Mutations in an antibody Fv against a bacterial carbonic anhydrase

The target is a bacterial carbonic anhydrase: MSEHQCDALVVCCIDFRFQKYIRDWTDKNLTGKNYDLIGFAGSTKDLDMVLKQIEISVKLHEIKQIVLIHHEDCGAYGVESMPERHAQDLKKAKQEINTKYPEVRVYLYYLHLDGRFEQII

The starting Fv, numbered sequentially along its heavy (H:) and light (L:) chains, is: VH: EVQLVESGAEVKKPGSSVKVSCKASGYTFTDDEIHWVRQAPGQGLEWMGGIDPLDRDTYYAQKFQGRVTITADESTSTAYMELSSLRSEDTAVYYCARVSYDLRGTIDVWGQGTTVTVSS VL: QSALTQPASVSGSLGQSVTISCTGTSSDVGKKMRISWYQQHPGKAPNLMIYEDKRASGVSNRFSGSKSGNTASLTISGLQAEDEADYYCSSLGAHRRQVFGGGTKLTVL

Predicted complex (target, then binder):
């Protein structure tokens, strides 16, 4: 069906504190674009599980970009919820996606408790 | 109209470095990647590496790792490729090329090419 | 790393059709092969002609692309003198590596 295409995939944590920030961000930054959404505890922390869902989005919906969002004070990380650990996991996820789906652009963000999106380089 | 305009021809001695610029126009510079491809006289196309100007993530061919540096300046919409420790076999035409995400990682625009001659 | 194999040369007479092949290797396992084609005249930069089965803007409908299994084909119908050039296939590899075939010299007789 030609209607099974969308522009983007957003991957984020299930944490209730951030969902409005994420929706506001997508309304601004993905204006006029359709996107898939994955909410998974710890976002890319369990990368193997998240990659299974990413595969569906790529193959079925032919997405052109993925936005990976981790957040400050993530319960799935517990005491390991440090900015450096989140950045490391985001970069690892990007590397695996670039190997499997090199045509898909990957954006990495760390979402602060005050709602600020910090791009991870 | 999307355009990539490269800097002029260079004549270099072995052991020196060359830095080629690539000025982009006609599109939002951070939307797509700039890659570098060279072609020695009578030879095919050889990929050297590339950069995503948005986050400055870089990719290098193994052959050039340690000798090539690719950078981008968003404020001038310009990418740069610097190749160090030049040898005579580095004599080639150096192309910059736009890798389009809309075309799923296809090169859709090429610069005019910069001839670099390395001779003693 | 992935390799793309092209014939070194092909030839055809004015008004005929020719086909240039581009075959991927087994190192493409697990990846969808998307092939693009570039035309390069002597002393000039390459130009995108075909992306998968679509023509780039401004490219004559005499040029078409197709794919069967691990082999992509560029077909040029109604050969003209200006079609004499080098033709490269290309694909995207892991970590955005650009993979090029060795090139095919087309001679128009």
């Amino acid at each position: 069906m030609s209607e099974h295409q969308c522009d983007a995939l957003v991957v984020c944590c299930i944490d209730f504190r951030f969902q409005k920030y994420i929706r506001d961000w997508t309304d601004k930054n993905l204006t006029g674009k359709n996107y898939d959404l994955i909410g998974f505890a710890g976002s890319t922390k369990d990368l193997d599980m998240v990659l299974k869902q990413i595969e569906i989005s790529v193959k079925l919906h032919e997405i052109k970009q993925i936005v990976l969002i981790h957040h400050e004070d993530c319960g799935a990380y517990g005491v390991e919820s440090m900015p450096e650990r989140h950045a490391q996991d985001l970069k690892k996820a990007k590397q695996e996606i670039n190997t499997k789906y090199p045509e898909v652009r990957v954006y990495l963000y760390y979402l602060h408790l005050d709602g600020r999106f910090e791009q991870i380089i | 109209e999307v355009q990539l305009v490269e800097s002029g021809a260079e004549v270099k001695k072995p052991g020196s470095s060359v830095k080629v610029s690539c000025k982009a126009s006609g599109y939002t510079f951070t939307d797509d990647e700039i890659h570098w491809v060279r072609q020695a006289p009578g030879q095919g196309l050889e990929w050297m590496g590339g950069i995503d100007p948005l986050d400055r993530d870089t990719y290098y061919a193994q052959k050039f790792q340690g000798r090539v540096t690719i950078t981008a300046d968003e404020s001038t919409s310009t990418a740069y490729m610097e190749l160090s420790s030049l040898r005579s076999e580095d004599t080639a035409v150096y192309y910059c090329a736009r890798v389009s995400y809309d075309l799923r990682g296809t090169i859709d625009v090429w610069g005019q090419g910069t001839t670099v001659t390395v001779s003693s | 790393q992935s390799a793309l194999t092209q014939p070194a040369s092909v030839s055809g007479s004015l008004g005929q059709s020719v086909t240039i092949s581009c075959t991927g290797t087994s190192s493409d396992v697990g990846k969808k092969m998307r092939i693009s084609w570039y035309q390069q005249h002597p002393g000039k930069a390459p130009n995108l002609m075909i992306y998968e089965d679509k023509r780039a803007s401004g490219v004559s409908n005499r040029f078409s692309g197709s794919k069967s299994g691990n082999t992509a084909s560029l077909t040029i119908s109604g050969l003209q003198a200006e079609d004499e050039a080098d033709y490269y296939c290309s694909s995207l590899g892991a970590h955005r590596r650009q993979v090029f075939g060795g090139g095919t010299k087309l001679t128009v007789l």

All structures and binding effects described here are computed predictions, not experimental measurements.

Does H:D32Y, in CDR-H1, hurt or help binding to the target?

Prediction: Neither. Aspartate and tyrosine both only graze target R105, so the ring adds no real contact of its own. The starting design remains the current lead.

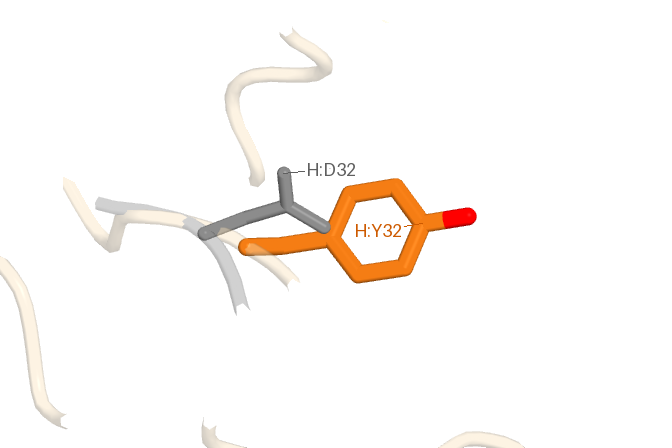
The H:D32Y site, old side chain gray and new one orange, with no target residue (blue in close-ups) near enough to draw. In every panel, a dashed line is a polar contact in that particular model; only those that persist from model to model count as bonds in the text.

What is the consequence of H:D31E, in CDR-H1, for target engagement?

Prediction: Probably stronger engagement. The backbone hydrogen bond from H:D31 to target R105 fades to a marginal contact, while H:Y101 gains packing against target E103 and V104. That packing may help, but other polar contacts are lost too, so the cause is unclear. This mutant becomes the current lead.

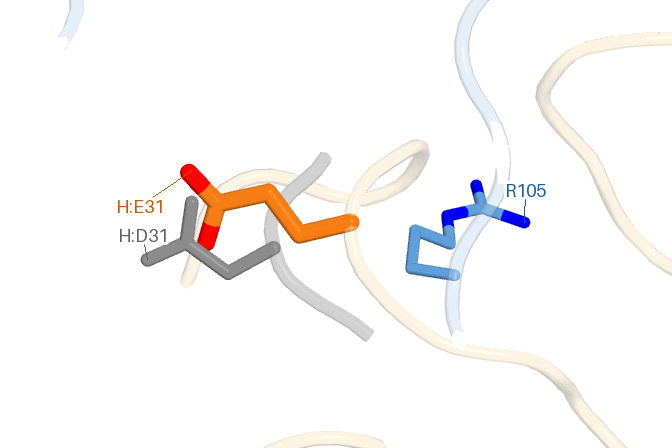
H:D31E beside target R105.

Is the CDR-L3 mutant L:H95G expected to keep, gain or lose binding?

Prediction: It is likely to keep it. The histidine has no steady target contact in the current lead, and glycine makes none either, which suggests that this side chain is dispensable here. The mutation is not carried forward.

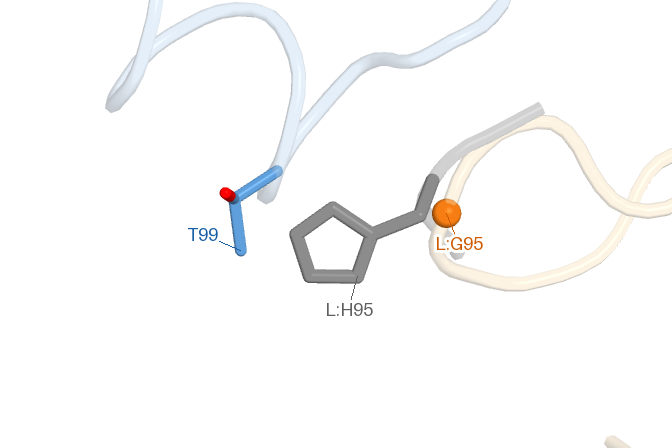
L:H95G beside target T99.

Does binding go down after H:R104G/L:R96M, in CDR-H3 and CDR-L3?

Prediction: Yes, sharply, and the pair is dropped. In the current lead, H:R104 hydrogen-bonds to the backbone of target E62 and lies against E62, K64 and E103, while L:R96 hydrogen-bonds to target N98 and the P102 backbone. Glycine and methionine cannot supply those side-chain bonds. The mutant cannot be placed reliably on the target, however, and neither mutation can be singled out.

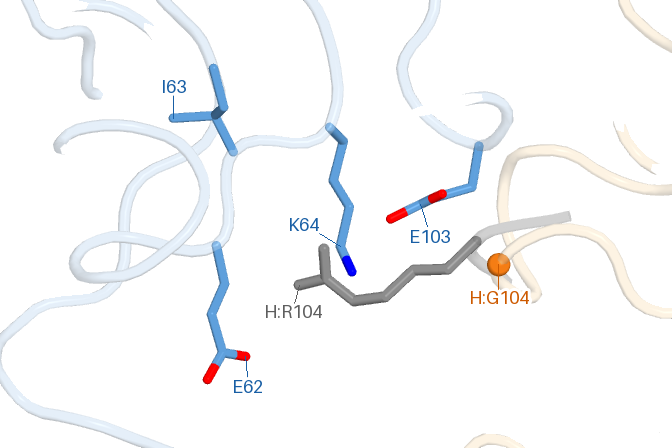
H:R104G with target E62, I63, K64 and E103.

How does the CDR-H3 mutant H:Y101F/H:D102E bind compared with the current lead?

Prediction: It binds more tightly. Phenylalanine covers target E103, V104 and R105 as tyrosine did, so the hydroxyl seems unnecessary. H:E102 keeps the backbone hydrogen bond to target K64 and adds a salt bridge to it, plausibly because glutamate reaches farther than aspartate. Neither mutation is tested alone, and both enter the current lead.

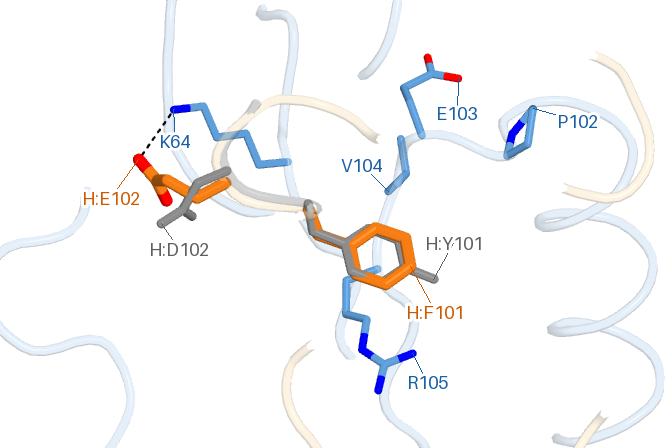
H:Y101F/H:D102E with target K64, E103, V104 and R105.

What does H:D52E, in CDR-H2, do to the interaction?

Prediction: It loosens it. H:D52 forms salt bridges with both K94, on a target helix, and R105, on a target strand, whereas glutamate retains only K94. The charge is unchanged, so the longer side chain probably fits less well beside R105. Aspartate stays.

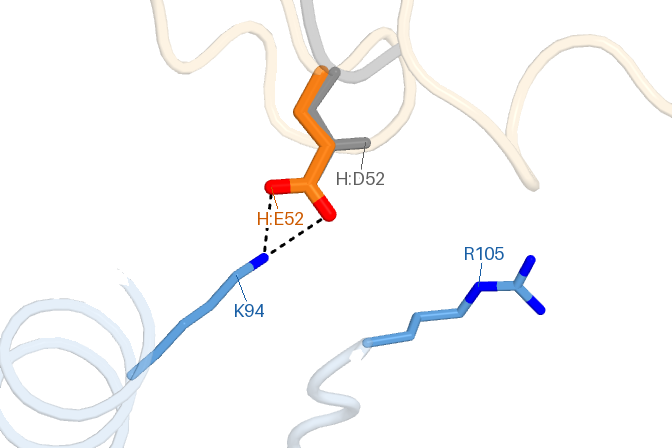
H:D52E with target K94 and R105.

Does H:F101D/H:E102Y help or hurt binding?

Prediction: It hurts badly. H:D101 still touches target R105 but gives up the ring's contacts with E103 and V104. H:Y102 only brushes target K64, losing both the salt bridge and the backbone hydrogen bond. Either loss could account for the decline, and the current lead stands.

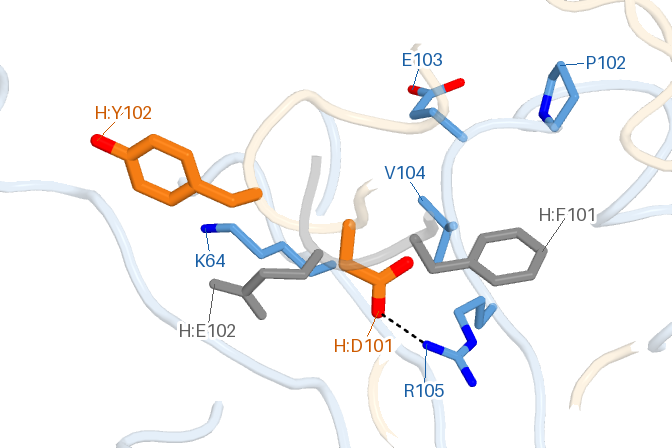
H:F101D/H:E102Y with target K64, E103, V104 and R105.

What follows for target engagement from H:D52N/L:R96K?

Prediction: Probably much weaker engagement. Neutral H:N52 trades the salt bridges to target K94 and R105 for a hydrogen bond to Y107. L:K96 bonds to the target backbone at P102 and V104 but lets go of N98. Removing an acid from this basic patch is a plausible cost, though the lysine may contribute too. Neither mutation is kept.

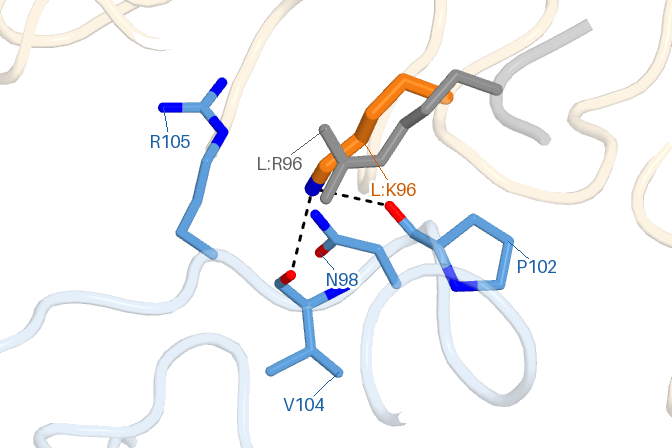
L:R96K with target N98, P102, V104 and R105.

Should H:D52E/L:G93Y keep, gain or lose binding?

Prediction: It is likely to lose binding. H:E52 again holds target K94 without R105, while L:Y93, in CDR-L3, skims target P102 just as glycine did. The result resembles H:D52E alone, so the tyrosine offers no apparent rescue, and the pair is set aside.

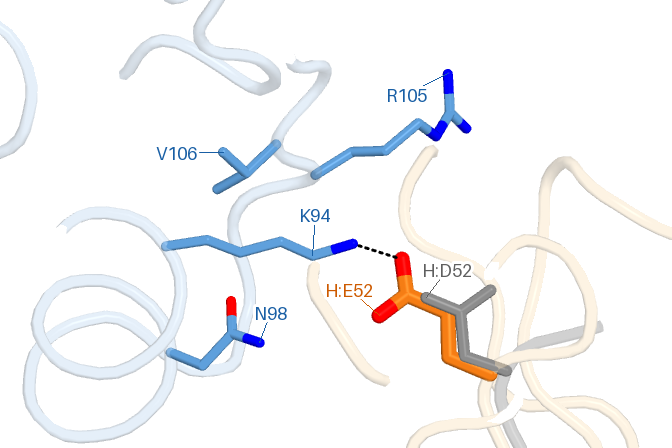
H:D52E with target K94, N98, R105 and V106.

After H:R104Y, does binding go down?

Prediction: No, it stays about level. Tyrosine preserves the hydrogen bond to the backbone of target E62 and the packing against E62, K64 and E103. It loses the E62 salt bridge but also removes a positive charge near K64, and these effects may offset each other. The current lead keeps arginine.

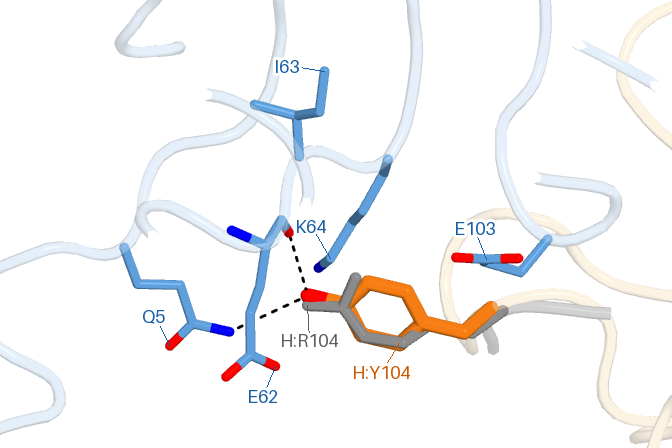
H:R104Y with target E62, I63, K64 and E103.

How does H:T30D/L:R34E, in CDR-H1 and CDR-L1, compare with the current lead?

Prediction: It binds more weakly. H:D30 retains the backbone hydrogen bond to target R105. The charge reversal at L:R34 removes its salt bridge to target E103, although H:R104 picks one up there. The reversal looks the likelier cause but is not tested alone. Both mutations are discarded.

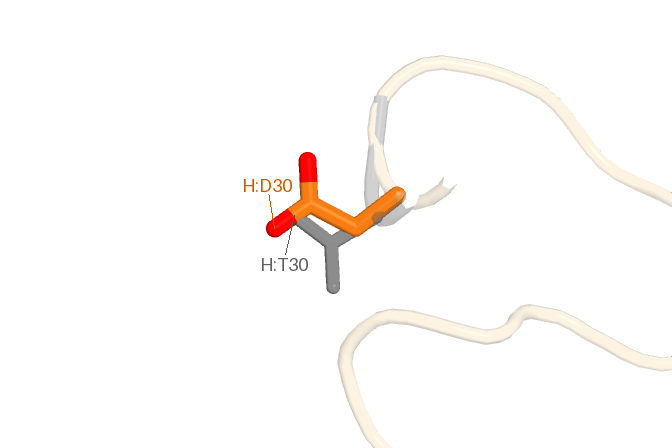
The H:T30D site, with no target residue near enough to draw.

What does H:F101V/L:L92Y do to the interaction?

Prediction: It loosens it greatly. H:V101 touches target K64 and R105 but no longer E103 or V104. In CDR-L3, L:Y92 keeps leucine's contact with target E103 and loses P102. The Fv also shifts on the target, suggesting that a smaller side chain at one site and a bulkier one at the other fit this surface poorly. The current lead is unchanged.

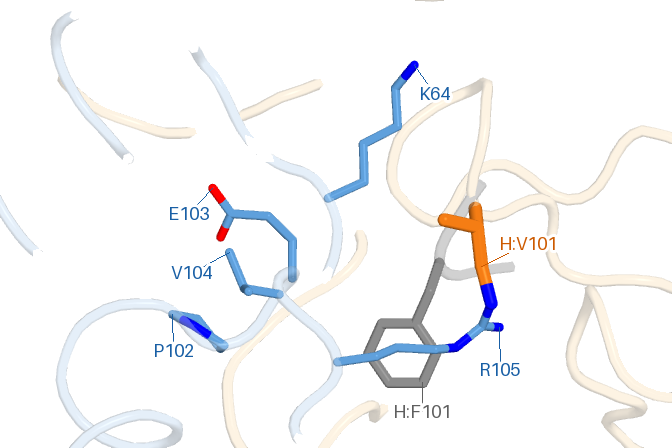
H:F101V with target K64, E103, V104 and R105.

Is binding hurt or helped by H:D55G/H:R104K?

Prediction: It is hurt severely. Glycine in CDR-H2 gives up the salt bridge from H:D55 to target K94 and its packing against I121. H:K104 still pairs with target E62 and touches E103, but loses the E62 backbone hydrogen bond and the packing against E62 and K64. Both sites may share in the loss, and neither mutation is adopted.

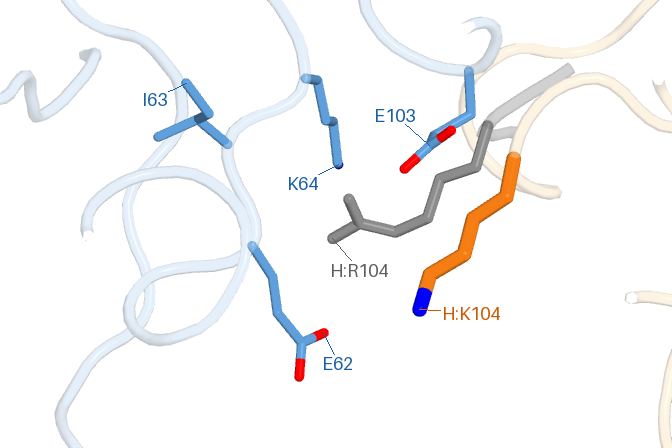
H:R104K with target E62, I63, K64 and E103.

What does H:F101Q mean for target engagement?

Prediction: Probably far weaker engagement. Glutamine hydrogen-bonds to target R105 and rests against K64 and R105, but leaves E103 and V104. Aspartate and valine lose the same contacts, and this single mutation supports the inference that the site needs a broad aromatic face. Phenylalanine stays.

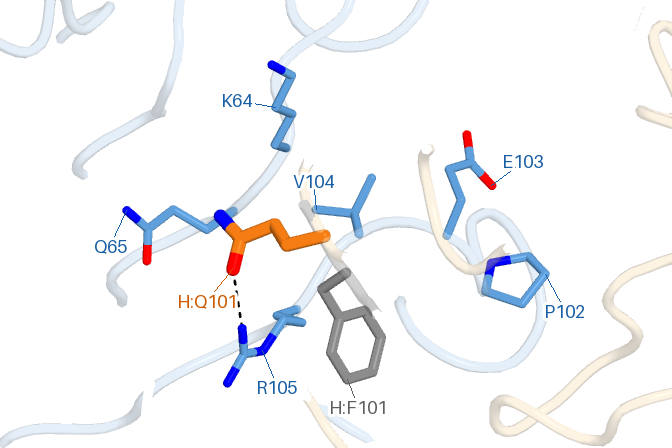
H:F101Q with target K64, E103, V104 and R105.

Would H:R104N be expected to keep, gain or lose binding?

Prediction: It is likely to lose binding. Asparagine hydrogen-bonds to target K64 but lacks arginine's bonds to E62 and its packing against E62, K64 and E103. Since neutral tyrosine is tolerated, reach and bulk probably matter more here than charge. Arginine is retained.

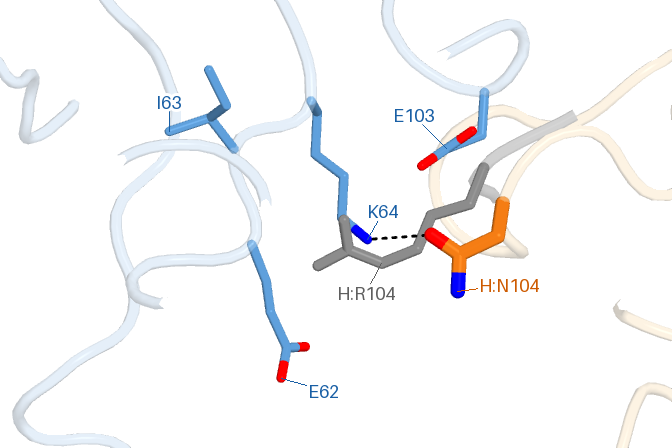
H:R104N with target E62, I63, K64 and E103.

Does binding fall with H:E33L, in CDR-H1?

Prediction: No, it rises instead. Glutamate has no steady target contact, and leucine only grazes target R105. H:L54 gains packing against R105, while H:D52 loses its bridge to target K94 and L:R96 its bond to the target P102 backbone. Replacing an unpaired charge with a nonpolar group may help, but the contacts do not clearly explain the gain. The mutation joins the current lead.

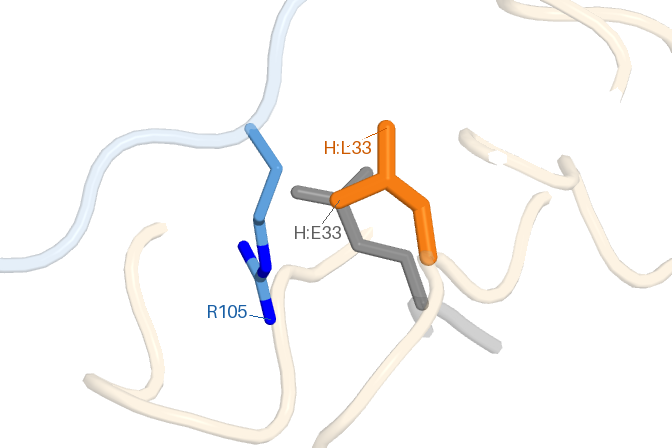
H:E33L beside target R105.

The best design overall carries H:D31E/H:E33L/H:Y101F/H:D102E and is predicted to bind far better than the starting Fv. Its sequence is: VH: EVQLVESGAEVKKPGSSVKVSCKASGYTFTEDLIHWVRQAPGQGLEWMGGIDPLDRDTYYAQKFQGRVTITADESTSTAYMELSSLRSEDTAVYYCARVSFELRGTIDVWGQGTTVTVSS VL: QSALTQPASVSGSLGQSVTISCTGTSSDVGKKMRISWYQQHPGKAPNLMIYEDKRASGVSNRFSGSKSGNTASLTISGLQAEDEADYYCSSLGAHRRQVFGGGTKLTVL

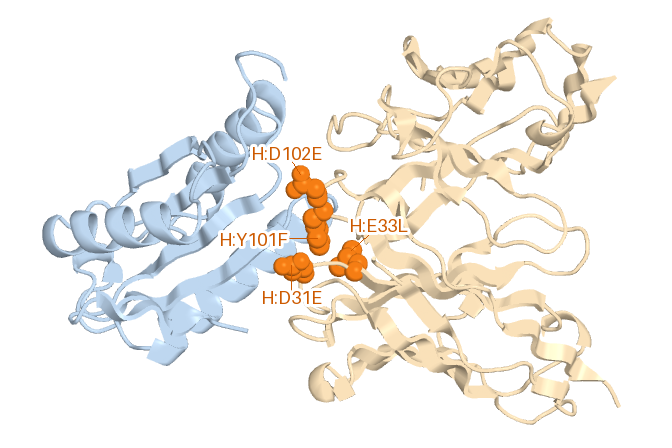
The final complex, with the target pale blue, the binder pale orange and the side chains that differ from the start as orange spheres.

What does this target want from a binder?

The predictions favor a CDR-H3 with an aromatic ring at H:101 lying across target E103, V104 and R105, alongside a glutamate at H:102 that pairs with target K64. At H:104 they favor a large side chain, arginine or tyrosine, that packs against target E62 and K64 and hydrogen-bonds to the E62 backbone. Glutamate at H:31 and leucine at H:33 each improve predicted binding, for less certain reasons.

Around this core, the final model matches charges: H:D52 with target R105, H:D55 with target K94, and L:R34 with target E62 and E103. H:L54 packs against target R105, Y107 and I121, L:L92 covers target P102 and E103, and L:R96 hydrogen-bonds to target N98. Of these binder residues, only H:D52 is tested alone.

The predictions argue against small or non-aromatic polar residues at H:101, short ones at H:104 and a longer acid at H:52. On the weaker evidence of paired mutations, they also discourage removing the acids at H:52, H:55 and H:102, reversing the charge at L:34, enlarging L:L92 or replacing L:R96.